Interviewer: The target is an anti-sigma factor from an unclassified Gordonia: MDVPRDVSLEVTAPAEPGRLPLLRSTLSVMLDGAGLGADTVTDLTVMADAIGELVVSCSPRGATVTYAVTTRELSTDVTIVGQLADQLSLPTDGLAWRLVEATTDEASVTTGDDGRVQVACRARHMPPQAAAAPGNP

The starting minibinder is: SEEEEEEELEELVEEDEDEEDLLSPFSPEEFERFLEFLRSRLEDIPPRELLRFLIRAARRSAERGDRRLARVFAYLFVLFREWVARQ

This is the structural model for those sequences.
Amino acid sequence: MDVPRDVSLEVTAPAEPGRLPLLRSTLSVMLDGAGLGADTVTDLTVMADAIGELVVSCSPRGATVTYAVTTRELSTDVTIVGQLADQLSLPTDGLAWRLVEATTDEASVTTGDDGRVQVACRARHMPPQAAAAPGNP
Amino acid sequence: SEEEEEEELEELVEEDEDEEDLLSPFSPEEFERFLEFLRSRLEDIPPRELLRFLIRAARRSAERGDRRLARVFAYLFVLFREWVARQ
């Protein structure tokens, strides 16, 4: 029997401020279930939520936002994809972006000609803890 | 200890004689928007977890040699802790 080491989540919701609590709660549960330490779960959840709020605030009516997260042995990748309203760019000169930089080891923003925005982050961490196993005789 | 970590952040903030220099290049409006971001997360994130998050952000910034950013997060920690205590 093989216990997967990589844990992934992809969730898409309307790009609306009222959906941010659900998105961060979903991420928090996933990261905790993957065995990451409580501090790492909080850091990644708050960081992703800061990005989500930036993306949603720049999104046109009817757009969606997607969180794609993969937890590996020594790192977690968080990718947040959305749509920017015409002529906007994601602000990366404020405290929210500094928070992202302070909680990650790599962070980047890519914007396409059609307004698609992708924020890709990587944070290194200690190996996830597996759920406590029954003792072996 | 957490008490030692908090004292370290308080000392980092106290090094600065001028609050305006501490905030640069961020405007007071940017600080207020960020504090509002933190306050709104209290709906579903305990205040202790957010306070410890700010401590970790300050320490990681300092470890990376970004002393100014470390002081910014330490200042946010002090302000947010005071606000939480008054609720």
């Amino acid at each position: 029997m093989d216990v997967p080491r990589d844990v992934s989540l992809e969730v898409t919701a309307p790009a609306e401020p009222g959906r941010l609590p659900l998105l961060r709660s979903t991420l928090s549960v996933m990261l905790d279930g993957a065995g990451l330490g409580a501090d790492t779960v909080t850091d990644l959840t708050v960081m992703a939520d800061a990005i989500g709020e930036l993306v949603v605030s720049c999104s046109p009516r009817g757009a969606t936002v997607t969180y794609a997260v993969t937890t590996r042995e020594l790192s977690t990748d968080v990718t947040i994809v959305g749509q920017l309203a015409d002529q906007l760019s994601l602000p990366t000169d404020g405290l929210a972006w500094r928070l992202v930089e302070a909680t990650t080891d790599e962070a980047s923003v890519t914007t396409g000609d059609d307004g698609r925005v992708q924020v890709a982050c990587r944070a290194r961490h200690m190996p996830p803890q597996a759920a406590a196993a029954p003792g072996n005789p | 200890s957490e008490e030692e970590e908090e004292e370290e952040l308080e000392e980092l903030v106290e090094e600065d004689e001028d609050e305006e220099d501490l905030l640069s290049p961020f405007s007071p409006e940017e600080f207020e928007r960020f504090l509002e971001f933190l306050r709104s997360r209290l709906e579903d994130i305990p205040p202790r977890e957010l306070l410890r998050f700010l401590i970790r952000a300050a320490r990681r910034s300092a470890e990376r040699g970004d002393r100014r950013l470390a002081r910014v997060f330490a200042y946010l920690f002090v302000l947010f802790r005071e606000w939480v205590a008054r609720q």

Designer: All structures and binding effects here are computed, not measured.

Interviewer: The first mutant changes the binder's Phe37 to Arg, Arg56 to Asn, Arg60 to Tyr and Arg64 to Phe. Phe37 rests on the target's Val46, Asp49, Ala50 and Glu53, while the arginines reach its Asp39, Asp43, Asp105 and backbone from Glu101 to Thr104.

Designer: Predicted affinity falls sharply, and no reliable pose emerges. Removing these arginines together probably costs too much polar bonding to an acidic surface. The starting design remains the parent.

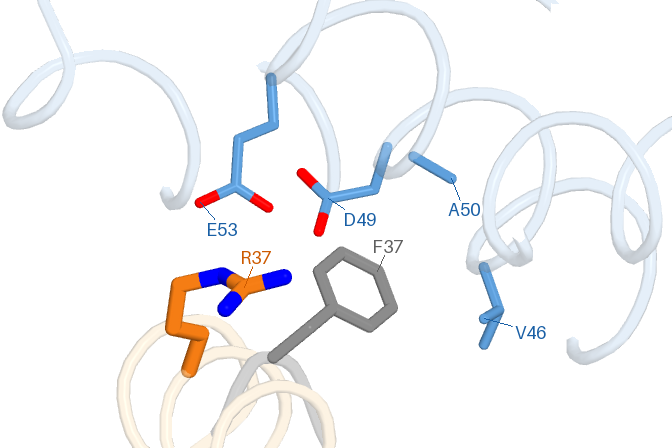
Phe37 to Arg, overlaid on the parent's pose, with the old side chain gray, the new one orange and target Val46, Asp49, Ala50 and Glu53 blue. The close-ups each come from a single predicted structure, whose polar contacts are dashed; the description keeps to bonds found in a majority of the models.

Interviewer: What about Phe37 to Tyr with Phe53 to Pro? Phe53, in helix 4, contacts the target's Asp43, Val46, Leu99 and Thr103.

Designer: Predicted binding is unchanged. Tyr37 hydrogen-bonds to target Asp49 and the Ala50 backbone, while Pro53 reaches only Thr42. New polar bonds may offset lost packing.

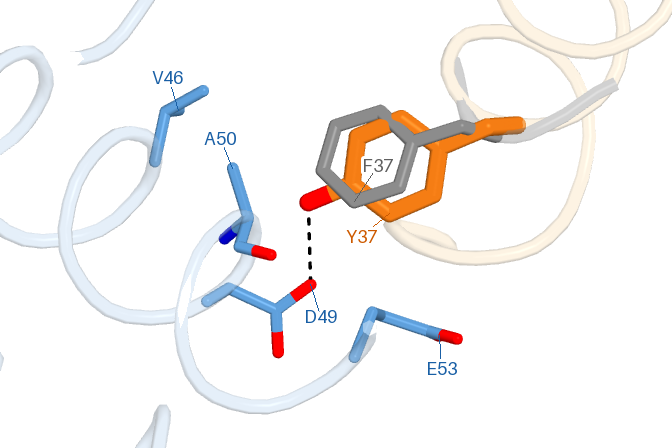
Phe37 to Tyr beside target Val46, Asp49, Ala50 and Glu53.

Interviewer: Next come Phe26 to Trp and Glu49 to Thr. The loop residue Phe26 lies against target Gly94, Leu95 and Arg98; Glu49 grazes Thr42.

Designer: The pair is predicted to be tolerated. Trp26 keeps those contacts and bonds to the target's Asp93 backbone, and Thr49 meets Thr42, without a clear gain.

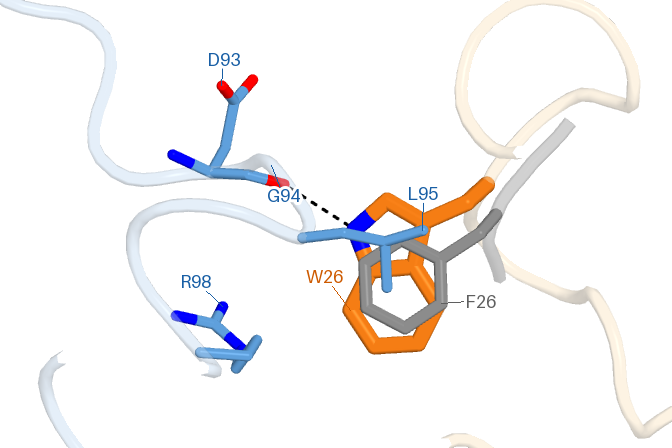
Phe26 to Trp near target Asp93, Gly94, Leu95 and Arg98.

Interviewer: And Phe26 to Ile with Leu69 to Asp, where Leu69 leans on the target's Arg98?

Designer: Predicted affinity holds steady. Ile26 loses target Gly94. Asp69 forms a salt bridge with Arg98 but sits near Glu101, so attraction and repulsion may cancel.

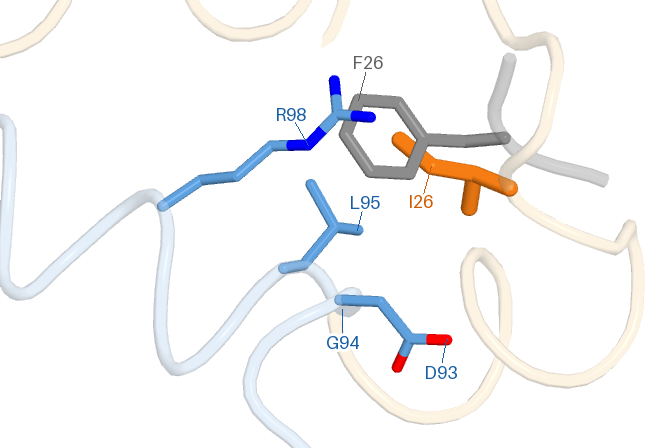
Phe26 to Ile near target Gly94, Leu95 and Arg98.

Interviewer: Now Phe37 to Ala and Arg41 to Glu. Arg41, in helix 3, forms salt bridges with target Asp49 and Glu53 but lies against the positive Arg24.

Designer: Predicted binding stays level. Ala37 loses contact, and Glu41 makes a backbone hydrogen bond with target Arg24 while approaching Glu53. The binder's Arg33 now pairs with Glu53, perhaps compensating.

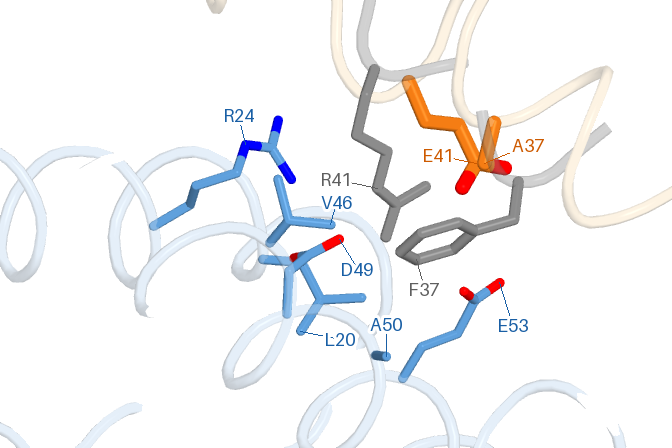
Arg41 to Glu and Phe37 to Ala by target Arg24, Val46, Asp49 and Glu53.

Interviewer: Suppose we change Phe53 to Leu, over target Val46 and Leu99, and Ser61 to Tyr, where the serine only brushes Ala102.

Designer: Predicted affinity rises, and this becomes the parent. Leu53 keeps target Asp43, Val46 and Leu99. Tyr61 covers Arg98 and Ala102 and hydrogen-bonds to the Arg98 backbone. A ring filling underused space is the likely benefit, though neither mutation is tested alone.

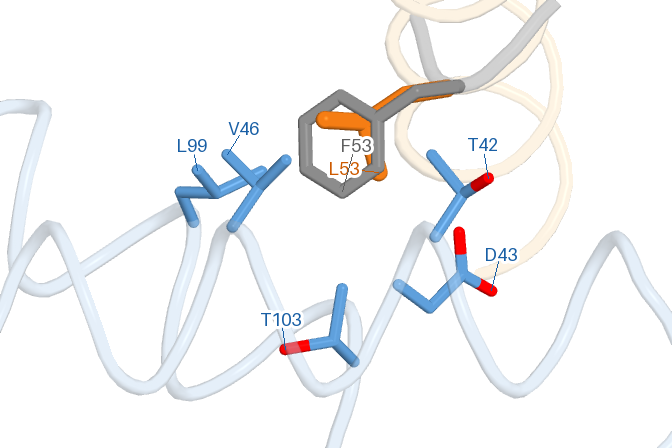
Phe53 to Leu facing target Asp43, Val46, Leu99 and Thr103.

Interviewer: On that parent, consider Phe31 to Gln, Phe34 to Glu, Arg52 to Ile and Tyr61 to Leu. Both phenylalanines touch target Leu95, Phe34 also reaches Ala96 and Leu99, and Arg52 pairs with Asp39.

Designer: Predicted binding is much weaker. Gln31 and Ile52 disengage, Glu34 keeps only target Leu95, and Leu61 only Ala102. Polar groups on a hydrophobic patch probably hurt, as may losing the tyrosine.

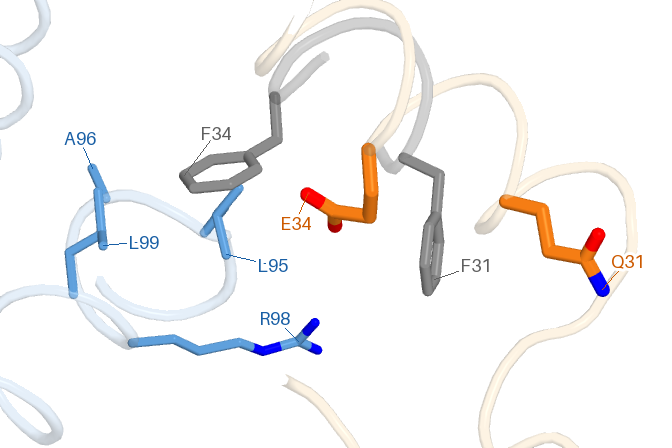
Phe34 to Glu and Phe31 to Gln around target Leu95, Ala96 and Leu99.

Interviewer: What of Phe34 to Met on that patch, with Arg41 to Gln giving up its salt bridges?

Designer: Together they are predicted to be tolerated. Met34 keeps target Leu95, Ala96 and Leu99, suggesting that a nonpolar chain can replace the ring. Gln41 touches Val46 and hydrogen-bonds to Asp49.

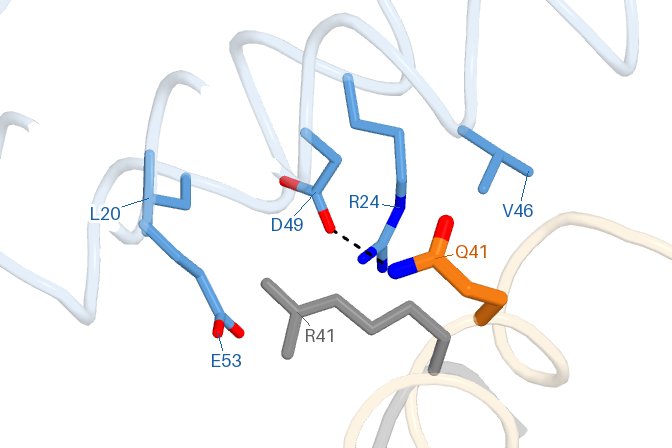
Arg41 to Gln among target Arg24, Val46, Asp49 and Glu53.

Interviewer: Then Phe26 to Val, beside target Gly94, Leu95 and Arg98, and Arg71 to Ile, which has no lasting contact?

Designer: There is no real change in predicted affinity. Val26 retains only target Leu95, and Ile71 stays clear. The ring at 26 seems dispensable.

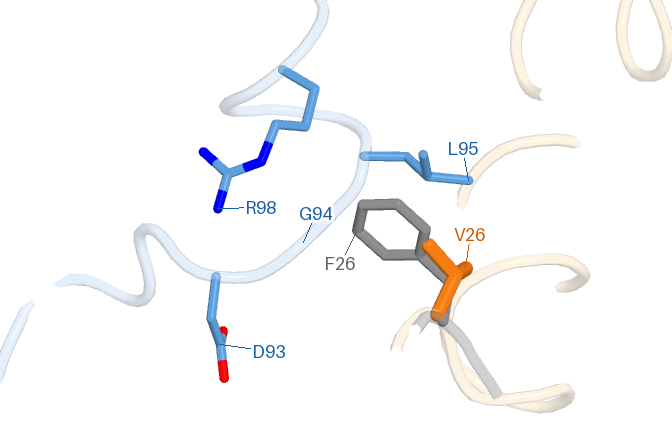
Phe26 to Val near target Gly94, Leu95 and Arg98.

Interviewer: Take Glu30 to Gln, Arg41 to Met, Arg52 to Met and Arg64 to Asn. Glu30 bonds to the target's Leu95 backbone and Arg64 to that of Glu101 and Thr104; Arg41 and Arg52 hold their salt bridges.

Designer: Predicted binding is about the same. Gln30 loosens, and Met52 and Asn64 let go. Met41 nestles against target Arg24, Val46 and Asp49, and the binder's Glu43 pairs with Arg24, possibly balancing the losses.

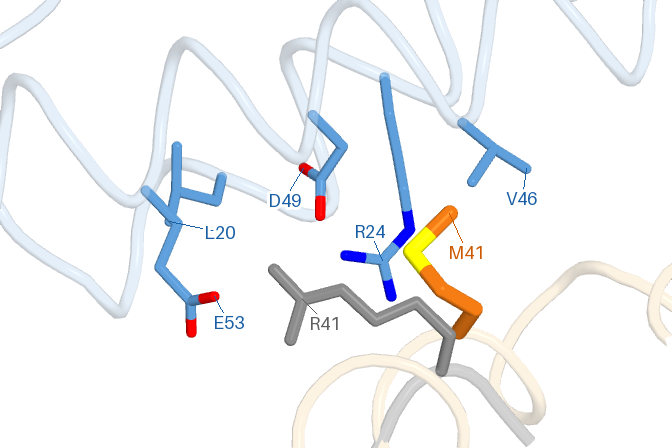
Arg41 to Met among target Arg24, Val46 and Asp49.

Interviewer: How about Ser27 to Pro, Arg41 to Leu, Arg59 to Met and Leu69 to Met? Ser27 and Arg59 make no stable contact, Arg41 adjoins target Arg24, and Leu69 touches Arg98.

Designer: This set leaves predicted affinity where it is. Leu41 fits against target Arg24, Val46 and Asp49, Met69 keeps Arg98, and the others stay away. Packing apparently substitutes for charge at 41.

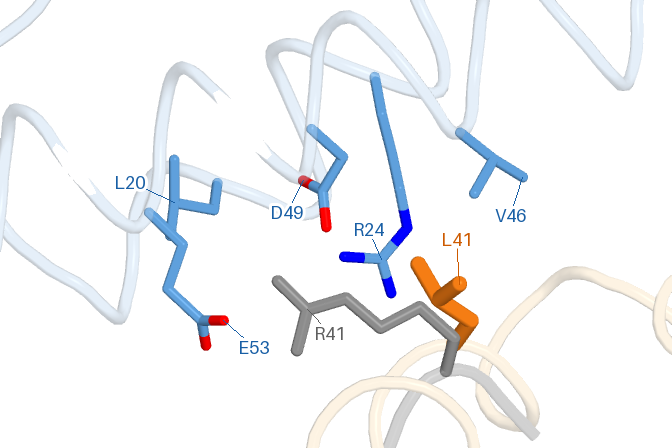
Arg41 to Leu among target Arg24, Val46 and Asp49.

Interviewer: Next are Arg41 to Asn and Phe73 to Glu. Phe73, in helix 5, rests on target Arg98 and Leu99.

Designer: The pair is predicted to be severely damaging, with no trustworthy pose. Since position 41 accepts varied side chains, I suspect the charge introduced beside target Leu99.

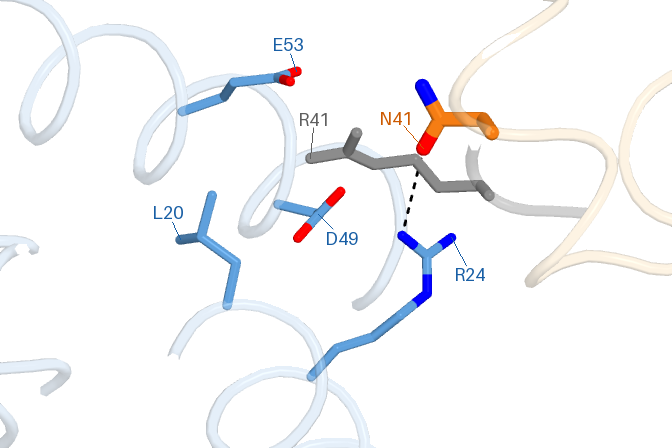
Arg41 to Asn near target Arg24, Asp49 and Glu53.

Interviewer: Another mutant combines Phe37 to Tyr, Arg41 to Glu, Asp44 to Trp and Phe73 to Glu. Asp44 forms a salt bridge with target Arg24.

Designer: These are predicted to destabilize the complex greatly. Tyr37 bonds to target Asp49, Glu41 bonds through backbone to Arg24, and Trp44 covers Arg24 and Thr45. Glu73 hardly reaches Arg98 or Leu99. Tyr37 and Glu41 each appear in earlier neutral mutants, which points toward Glu73 or the lost Asp44 bridge.

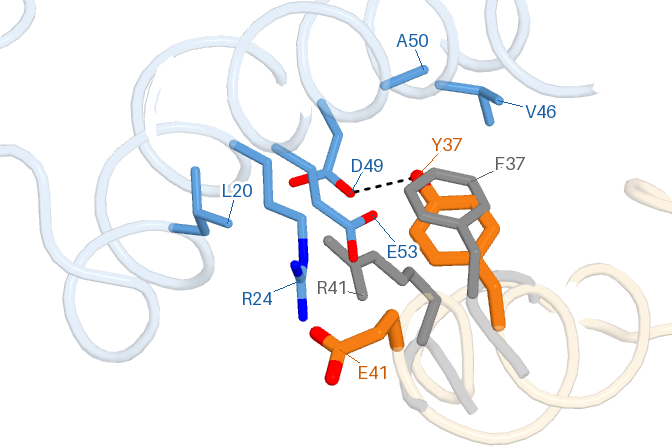
Phe37 to Tyr and Arg41 to Glu by target Arg24, Asp49 and Glu53.

Interviewer: What about Phe26 to Ile, Arg41 to Trp, Tyr61 to Ile and Phe73 to Gln? All three old rings touch target Arg98.

Designer: Predicted binding is greatly reduced. Trp41 spreads over target Arg24, Thr45, Val46 and Asp49. But Ile26 keeps only Leu95, Ile61 only Ala102, and Gln73 shifts to Leu99 and Ala102. Uncovering Arg98 and making 73 polar are plausible causes.

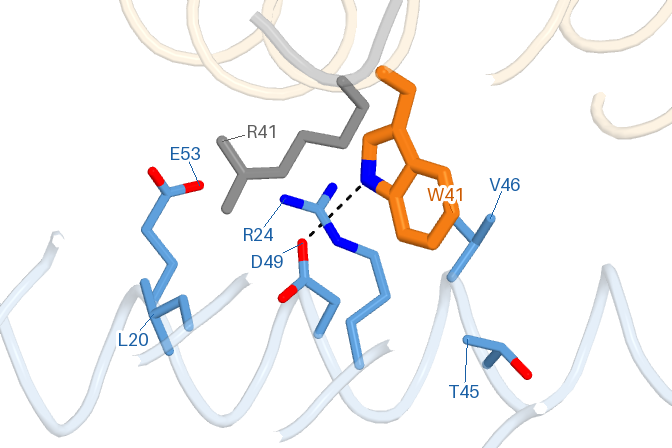
Arg41 to Trp among target Arg24, Thr45, Val46 and Asp49.

Interviewer: Now Phe26 to Thr, Leu53 to Tyr, Arg56 to Tyr and Arg64 to His. Leu53 sits on target Val46, Arg56 pairs with Asp39 and Asp43, and Phe26 and Arg64 flank the Leu95 to Thr104 stretch.

Designer: Predicted affinity drops steeply, without a dependable pose. Positions 26, 53 and 64 accept other changes, so losing Arg56, as in the first mutant, is my leading suspicion.

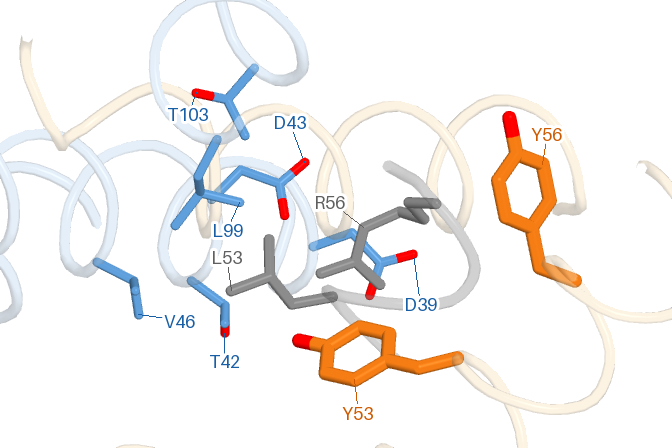
Leu53 to Tyr and Arg56 to Tyr, overlaid on the parent's pose, by target Asp39, Asp43 and Val46.

Interviewer: Consider Phe34 to Tyr, Arg52 to Asp, Arg60 to Ile and Leu76 to Met. Phe34 and Leu76 touch target Leu95; the arginines pair with Asp39 and Asp43, respectively.

Designer: Predicted binding is weaker. Tyr34 keeps its contacts, Met76 loosens, and Ile60 trades its salt bridge for target Ala102. Asp52 faces Asp39, so repulsion probably contributes.

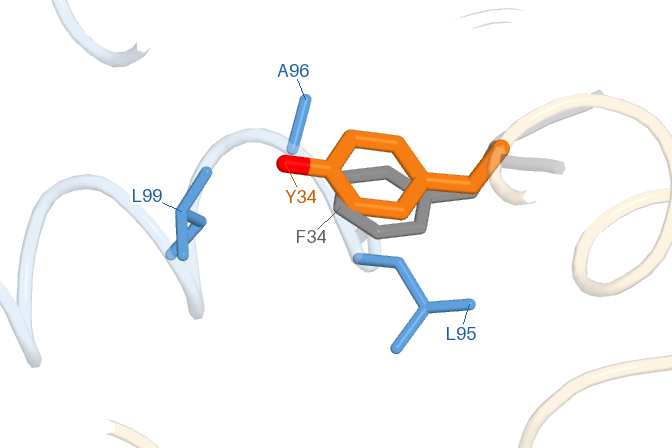
Phe34 to Tyr over target Leu95, Ala96 and Leu99.

Interviewer: And Leu12 to Ala, Arg41 to Leu, Ala57 to Ile and Phe77 to Tyr? Ala57 skims target Leu99 and Ala102, Arg41 adjoins Arg24, and the others lack steady contact.

Designer: Predicted binding is improved, giving a new parent. Ile57 settles onto target Leu99 and Ala102, Leu41 meets Arg24, Val46 and Asp49, and Ala12 and Tyr77 stay clear. Leu41 also appears in a neutral mutant, so filling the gap at 57 is the likelier explanation, though unproven.

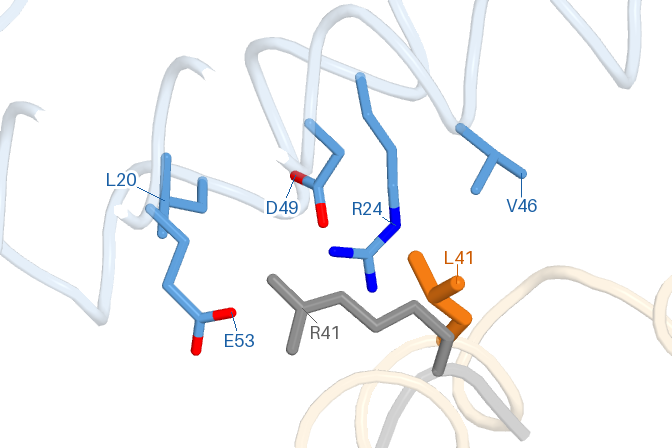
Arg41 to Leu against target Arg24, Val46 and Asp49.

Interviewer: Then come Glu49 to Gln, Arg60 to Lys, Tyr61 to Trp and Arg64 to Glu. In order, the old residues graze target Thr42, pair with Asp43, cover Arg98 and Ala102, and bond to the Glu101 and Thr104 backbone.

Designer: Predicted binding is unchanged, so the parent stays. Gln49 bonds to target Thr42, Lys60 moves to Ala102, and Glu64 disengages. Trp61 preserves the Arg98 backbone bond and adds Glu101, suggesting either ring serves.

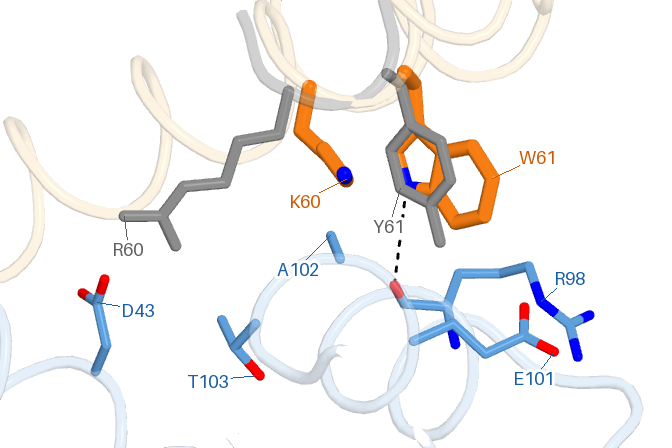
Tyr61 to Trp and Arg60 to Lys near target Asp43, Arg98, Glu101 and Ala102.

Interviewer: Which design is best overall?

Designer: That last parent, carrying Leu12 to Ala, Arg41 to Leu, Phe53 to Leu, Ala57 to Ile, Ser61 to Tyr and Phe77 to Tyr. Its predicted binding is stronger than the starting design's, with a confidently modelled interface.

Its sequence is: SEEEEEEELEEAVEEDEDEEDLLSPFSPEEFERFLEFLRSLLEDIPPRELLRLLIRIARRYAERGDRRLARVFAYLYVLFREWVARQ

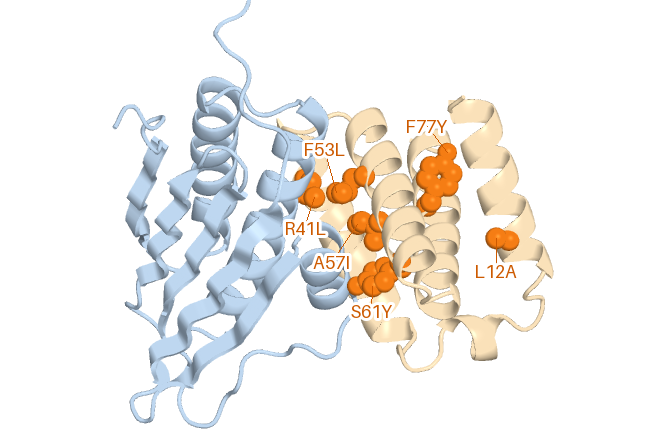
The final complex, with the target pale blue, the binder pale orange and changed side chains as orange spheres.

Interviewer: What does this target want from a binder?

Designer: The predictions favor nonpolar cover for the target's Leu95, Ala96, Leu99 and Ala102, supplied by the binder's Phe31, Phe34, Ile57, Phe73 and Leu76. At binder position 61 they favor Tyr or Trp, which can both lie against target Arg98 and hydrogen-bond to its backbone. The target's Asp39 and Asp43 suit positive partners, apparently Arg56 above all, supported by Arg52 and Arg60. Binder Phe37, Leu41 and Leu53 cover target Val46, and Asp44 pairs with Arg24, although positions 26, 37, 41 and 64 allow considerable variety.

The predictions disfavor polar residues at binder position 73, acids at 34 or 52, aliphatic replacements for Tyr61, and losing Arg56. Each warning comes from mutants with several changes, so the individual blame remains an inference.